# Reading a minibinder interface, mutant by mutant

The target is a YokE-like PH domain-containing protein from Actinomycetes, possibly just one domain of it.

Target sequence: MDRFSRTLLAAAAEAGLATITLSRHVPSLRRSIRSDDEVVLLAHCLRPDGQLSGDHLMLLTRRRLVVTKQSRVLGRVRLDMDTAVGELDDVRWSADPALPGVEFAFTAEDTRHRFWMDARHGKQVWRLDAMLAKLFRRPTLPVATLASFARGFI

The site is mostly helical. It combines the target's hydrophobic L9, I20, L22, V26 and P27 with its polar S5, T19 and S23 and positively charged R24 and R30. Target M1 and D2 lie in a loop.

The binder has 88 residues and starts as: NDEEEEAEEDLELFLYLLGAFLMEASENYHTPEEKEKGVGVIEDMFDSWPPINSPDQLDRVEEFVLENRDKIAPYLVEATLKFIEKRR

Structure prediction before any mutation:
């Protein structure tokens, strides 16, 4: 099993994703992923426009951000977004352990995208926050860590 | 050879996910509606995974299903074999 597949399965287990969800989404998620890529996170997510009828999955690797959605009516999974991590601008996130979850926002191809990423509990919120911080830059000063939570950090 | 190695890794992931789903559906899908949904998921998996088009890959999927048929509900074995044959 290649690096992508091993890290994907580990991320899915950490996220508590059901086997049926993986079986439906993985074929679409992987289409542009290289076998030597490494999964950073995999999470249920929602767009703010209120599409409540299906599952969205966000796959973030070291190289790519991929989002799929599953139509509730037809059950089909389609690619919603697929872009290089290096092409993301103005990346911000806001962690809320009480809800729990993380709001994640970025600009790609001159369009602002916002997602809510579900977490199972408050401890996982901080893990998602740490994964995003590791990929998108760490602050150079200890005080900047608090600023990162307050306004997002790139 | 890089293309063959990638195709091999893709097939390994496919078999892992197919096997996991077949066993979960065998244990948990009991109503006709649930069974029809399960068959639909299997069809979608075959339609979505381009590397499962070569005769060698289809033979390996068939071998996998037949080797594990005692752990899989008969209707799912039949459906999976049907989708394999459609792709040949």
């Amino acid at each position: 099993m290649d690096r992508f597949s091993r890290t994907l399965l580990a991320a899915a287990a950490e996220a508590g994703l059901a086997t049926i969800t993986l079986s439906r989404h993985v074929p679409s998620l992987r289409r542009s992923i290289r076998s030597d890529d490494e999964v950073v996170l995999l999470a249920h997510c929602l767009r703010p426009d209120g599409q409540l009828s299906g599952d969205h999955l966000m796959l973030l690797t070291r190289r790519r951000l991929v989002v799929t959605k599953q139509s509730r009516v037809l059950g089909r999974v389609r690619l919603d977004m697929d872009t290089a991590v290096g092409e993301l601008d103005d990346v911000r996130w806001s962690a809320d352990p009480a809800l729990p979850g993380v709001e994640f926002a970025f600009t790609a191809e001159d369009t602002r995208h916002r997602f809510w990423m579900d977490a199972r509990h408050g401890k996982q919120v901080w893990r998602l926050d740490a994964m995003l911080a590791k990929l998108f830059r760490r602050p150079t000063l200890p005080v900047a860590t608090l600023a990162s939570f307050a306004r997002g950090f790139i | 050879n890089d293309e063959e190695e990638e195709a091999e890794e893709d097939l390994e992931l496919f078999l892992y996910l197919l096997g996991a789903f077949l066993m979960e559906a065998s244990e948990n899908y009991h109503t006709p509606e649930e069974k029809e949904k399960g068959v639909g998921v299997i069809e979608d998996m075959f339609d979505s995974w381009p590397p499962i088009n070569s005769p060698d890959q289809l033979d390996r999927v068939e071998e996998f299903v037949l080797e594990n048929r005692d752990k899989i509900a008969p209707y799912l074995v039949e459906a999976t074999l049907k989708f394999i044959e459609k792709r040949r």

Every structure and outcome here is computed rather than measured, with each effect judged from a predicted interface. Each mutant is compared with its parent, the best design so far. Target residues are labelled as such; all others belong to the binder.

## 1. Y16W+L17E

What happens to binding with Y16W+L17E?

Result: It likely goes down. In the parent's first helix, Y16 rests against target M1 and L9, and L17 against target V26. The mutant cannot be placed reliably. A bulkier ring or a charge beside hydrophobic surface could be responsible. The parent stays.

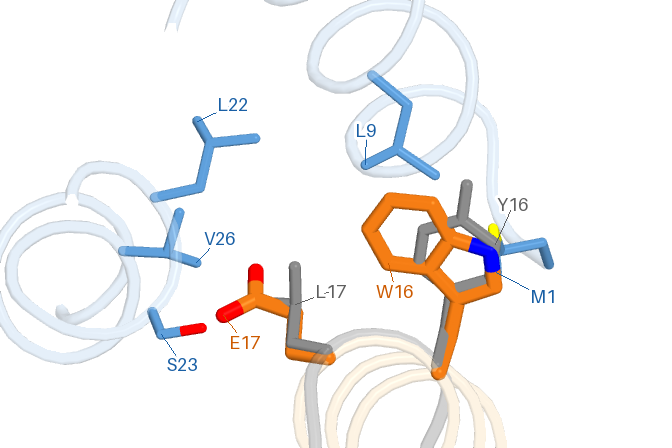
Y16W+L17E overlaid on the parent's pose near target M1, L9 and V26, with old side chains gray, new ones orange and target residues blue. The close-ups each come from a single predicted structure, whose polar contacts are dashed; only those that persist from model to model count as bonds in the text.

## 2. E6H+L13T

Is E6H+L13T affinity-enhancing, affinity-reducing or neutral?

Result: Affinity-reducing, by prediction. On helix 1, E6 has no steady partner, whereas L13 lies against target S5 and R30. No dependable pose emerges, perhaps because threonine is shorter and less suited to a helix, though neither mutation is tested alone. Both are dropped.

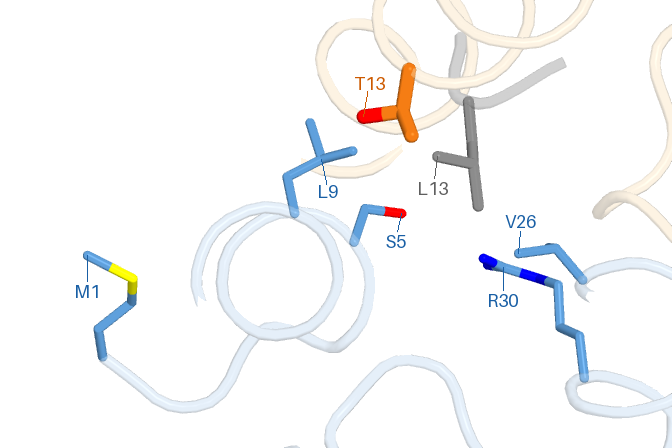
L13T with target S5, L9 and R30.

## 3. F21Q+K37E

True or false: F21Q+K37E binds less tightly than the parent?

Result: False; predicted binding is roughly equal. On helix 1, Q21 keeps phenylalanine's contact with target I20, reaches target R24 and hydrogen-bonds to the backbone of target S23. On helix 2, K37 sits near the like charge of target R24, whereas E37 forms a salt bridge with target R76. The pose shifts and D10 loses its salt bridge to target R30, so gains and losses may cancel. The parent stays.

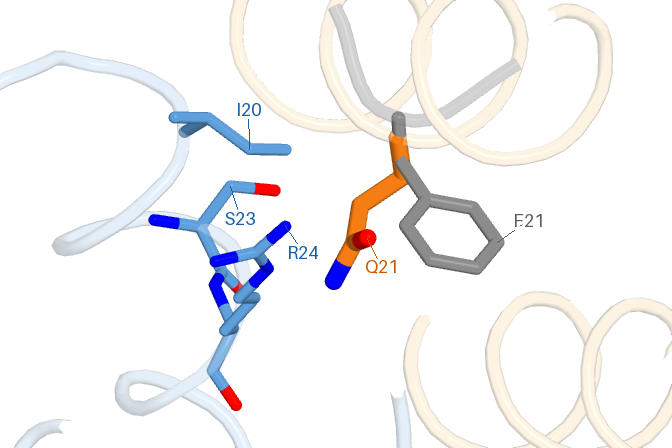
F21Q with target I20, S23 and R24, the parent overlaid on the mutant's pose.

## 4. F21Q+P51E

What does F21Q+P51E do to binding?

Result: It likely goes up. Position 21 trades contact with target I20 for target T19, a polar neighbor that may suit glutamine. Loop position 51 has no steady contact before or after. Elsewhere, W49 gains a hydrogen bond to the backbone of target S23, and L17 leaves target V26. Neither mutation can take sole credit, and both enter the new parent.

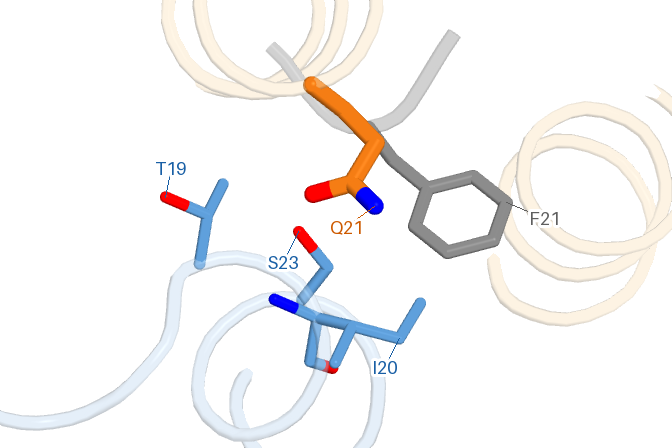
F21Q with target T19, I20 and S23.

## 5. Y16F+Q21E

Does Y16F+Q21E enhance affinity, reduce it or leave it alone?

Result: It sharply reduces predicted affinity. The parent's Y16 touches target M1 and L9, and Q21 touches target T19; the mutant has no trustworthy pose. Removing tyrosine's hydroxyl, charging position 21, or both may be costly. Neither mutation is kept.

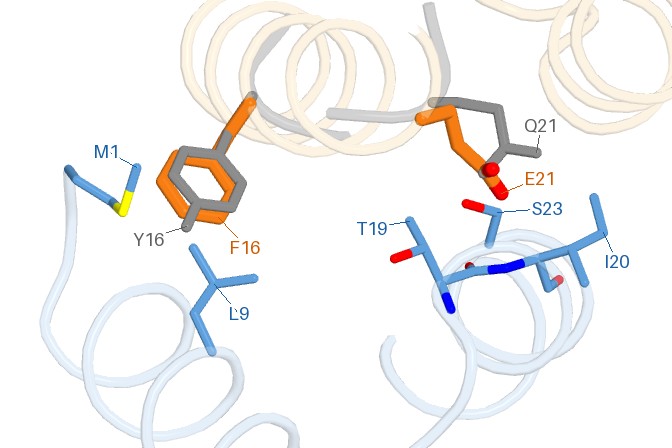
Y16F+Q21E with target M1, L9 and T19.

## 6. Q21H+E24I

True or false: Q21H+E24I weakens binding?

Result: True, predicted binding is far weaker. Both parent residues meet target T19 from helix 1, E24 through a hydrogen bond that isoleucine's side chain cannot make. That loss may matter, but the mutant's placement is too uncertain to tell. The parent stays.

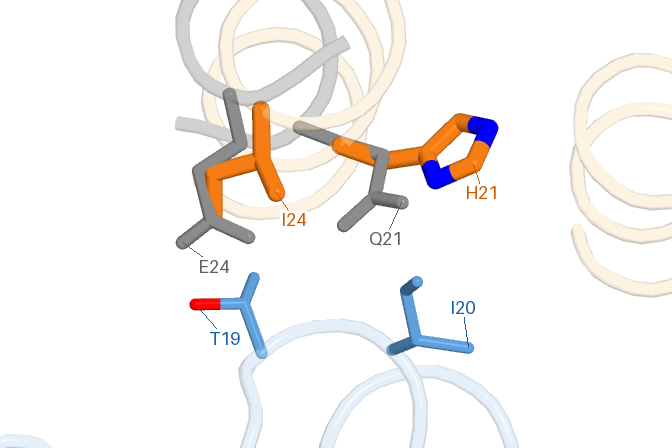
Q21H+E24I with target T19 and I20.

## 7. V41E

What happens to binding with V41E?

Result: It likely rises greatly. On helix 2, glutamate lies against target I20 as valine does, presumably using its methylene groups. M45 now also reaches target I20, W49 adds a hydrogen bond to the side chain of target S23, and Q21 leaves target T19. These small adjustments do not clearly explain so large a gain. V41E joins the parent.

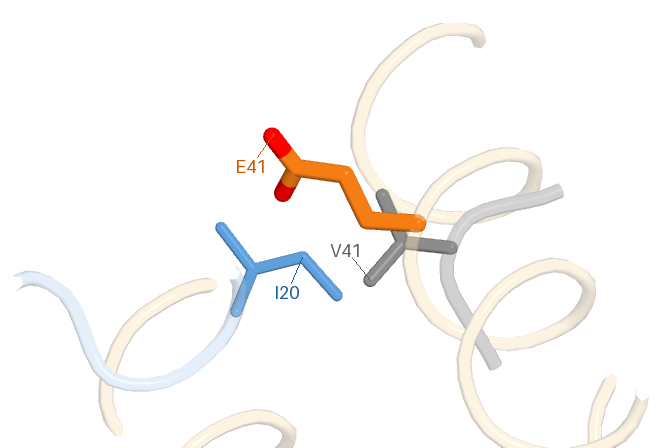
V41E with target I20.

## 8. L17K

How would you classify L17K: affinity-enhancing, affinity-reducing or neutral?

Result: Strongly affinity-reducing, as modelled. In this parent, L17 nestles against target L22 and S23. The mutant finds no reliable pose, plausibly because burying lysine's charge there means stripping away its water. Leucine stays.

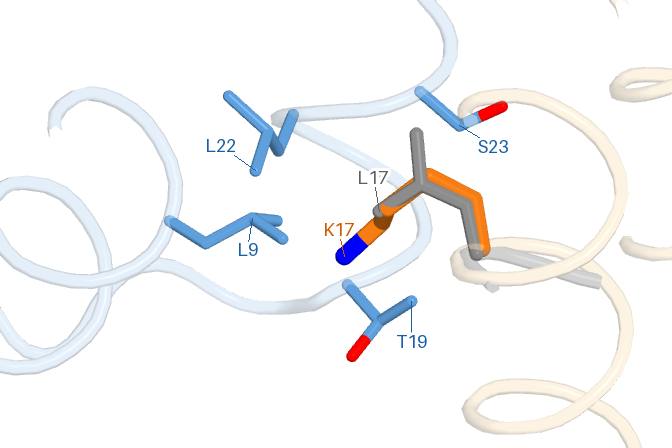
L17K overlaid on the parent's pose, with target L22 and S23.

## 9. E9R+L17Y

True or false: E9R+L17Y loosens binding?

Result: True, it is expected to bind far less tightly. On helix 1, E9 touches target M1 and hydrogen-bonds to the backbone of target D2, despite the two acids' like charges. Arginine could relieve that repulsion yet disturb the bond, while tyrosine may crowd target L22 and S23. Without a credible pose, the cause remains open. Both are dropped.

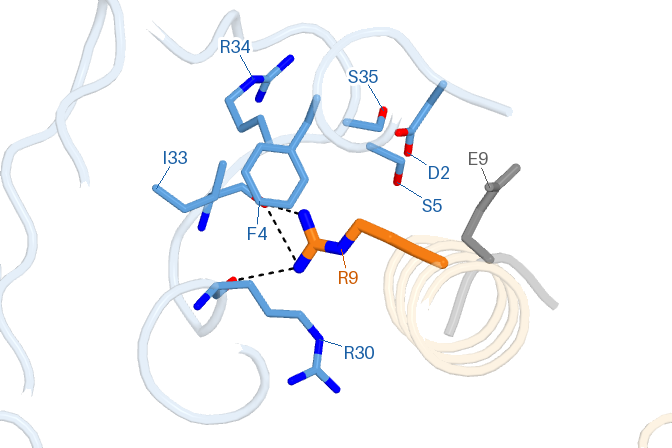
E9R with target D2, S5 and R30.

## 10. A20L

How does binding respond to A20L?

Result: It likely stays put. Alanine and leucine alike only graze target T19 from helix 1, so the extra bulk seems to add little. W49 loses its bond to the side chain of target S23, suggesting that bond is dispensable. The parent stays.

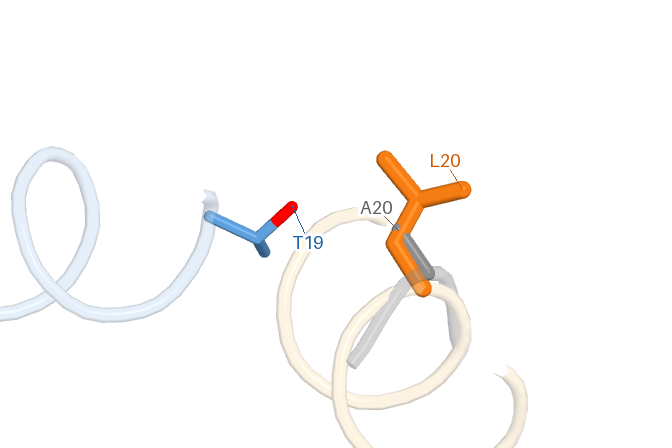
A20L with target T19.

## 11. M45Q

Is M45Q affinity-enhancing, affinity-reducing or neutral?

Result: Predicted to be strongly affinity-reducing. On helix 2, glutamine keeps methionine's contacts with target I20 and S23 and adds a hydrogen bond to the serine. However, Q21 loses the bond it makes in the parent to the backbone of target I20. A polar amide may be a poor substitute for methionine's hydrophobic packing. M45 stays.

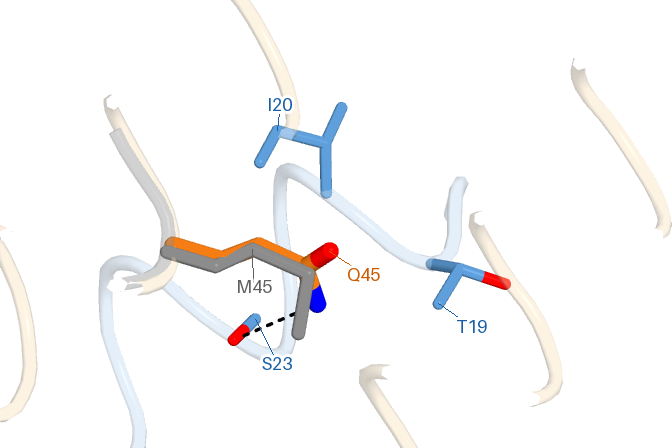
M45Q with target T19, I20 and S23.

## 12. Q21H+W49T

True or false: Q21H+W49T binds less tightly than the parent?

Result: True, computed binding is much weaker. The loop residue W49 covers target V26 and P27 and hydrogen-bonds to target S23; the small threonine only brushes target P27. H21 likewise gives up glutamine's packing and backbone bond at target I20. Either loss could matter, and neither mutation is kept.

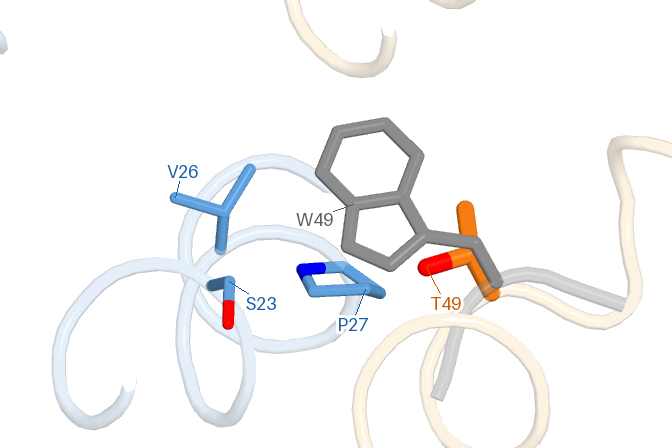
W49T with target S23, V26 and P27.

## 13. E12K+K37E

What happens to binding with E12K+K37E?

Result: It likely falls steeply. On helix 1, E12 hydrogen-bonds to the backbone of target M1, while K12 finds no steady partner. Position 37, free in the parent, gains a salt bridge to target R76 and contacts with target L74 and G75. The pose shifts, moving E9 off target D2. The new contacts apparently cannot offset disruption at the target's N-terminus. The parent stays.

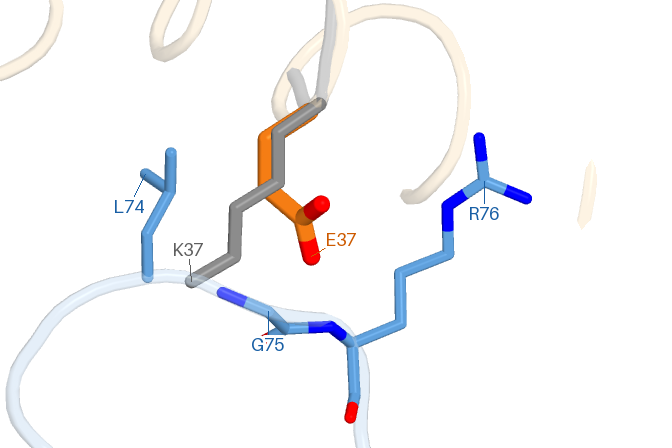
K37E with target L74, G75 and R76, the parent overlaid on the mutant's pose.

## 14. S26I+E36K

Does S26I+E36K enhance affinity, reduce it or neither?

Result: Neither; predicted affinity is about the same. Position 26 on helix 1 and position 36 on helix 2 make no steady target contact in either form. S48 gains contact with target R24, while M45 leaves target I20 and W49 loses its bond to the side chain of target S23. Neither mutation is carried forward.

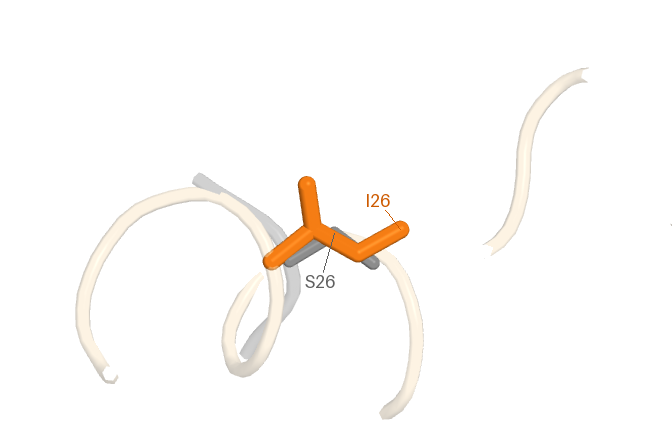
S26I, with no target residue close enough to draw.

## 15. M45L

True or false: M45L weakens binding?

Result: True, modelled binding is far weaker. Leucine keeps contact with target S23 but not target I20. W49 loses its bond to that serine's side chain, while W49 and E51 both gain contact with target R30. Mutant 14 tolerates the same losses, so they do not explain the drop; branched leucine may simply fit less well than flexible methionine. The parent stays.

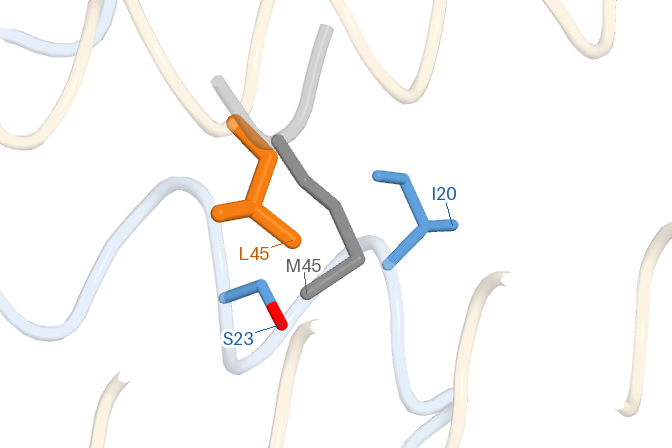
M45L with target I20 and S23.

## What this target wants

The best design carries F21Q+V41E+P51E. Its interface is modelled with confidence, and its predicted binding is far better than the starting design's.

Final sequence: NDEEEEAEEDLELFLYLLGAQLMEASENYHTPEEKEKGVGEIEDMFDSWPEINSPDQLDRVEEFVLENRDKIAPYLVEATLKFIEKRR

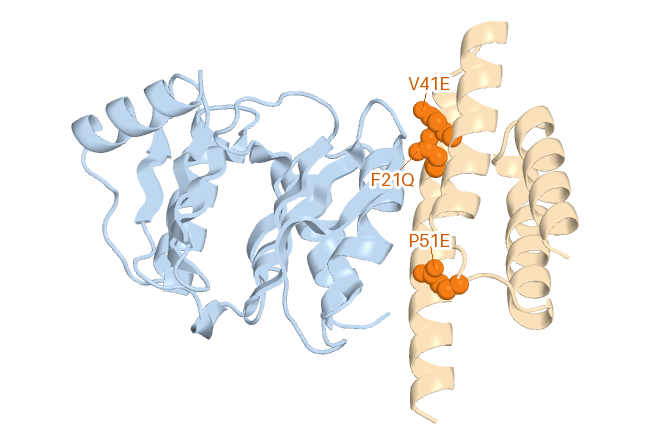
The final complex, with the target pale blue, the binder pale orange and the side chains of F21Q+V41E+P51E as orange spheres.

On helix 1, the predictions favor leucine at 17 against target L22. Paired mutations suggest, less directly, keeping L13 and Y16 against target L9, the glutamates at 9 and 12 that bond to the target's N-terminal backbone, and polar Q21 and E24 beside target I20 and T19.

On helix 2, the clearest preferences are glutamate at 41 and methionine at 45, both against target I20. The following loop appears to need a large, hydrogen-bonding aromatic at 49, spanning target S23, V26 and P27. Salt bridges from D10 to target R30 and from D44 to target R24 complete the interface, though neither is tested directly.

The predictions argue against charge at 17, glutamine or leucine at 45, and assuming that an added hydrogen bond or salt bridge will pay for disturbing the existing fit.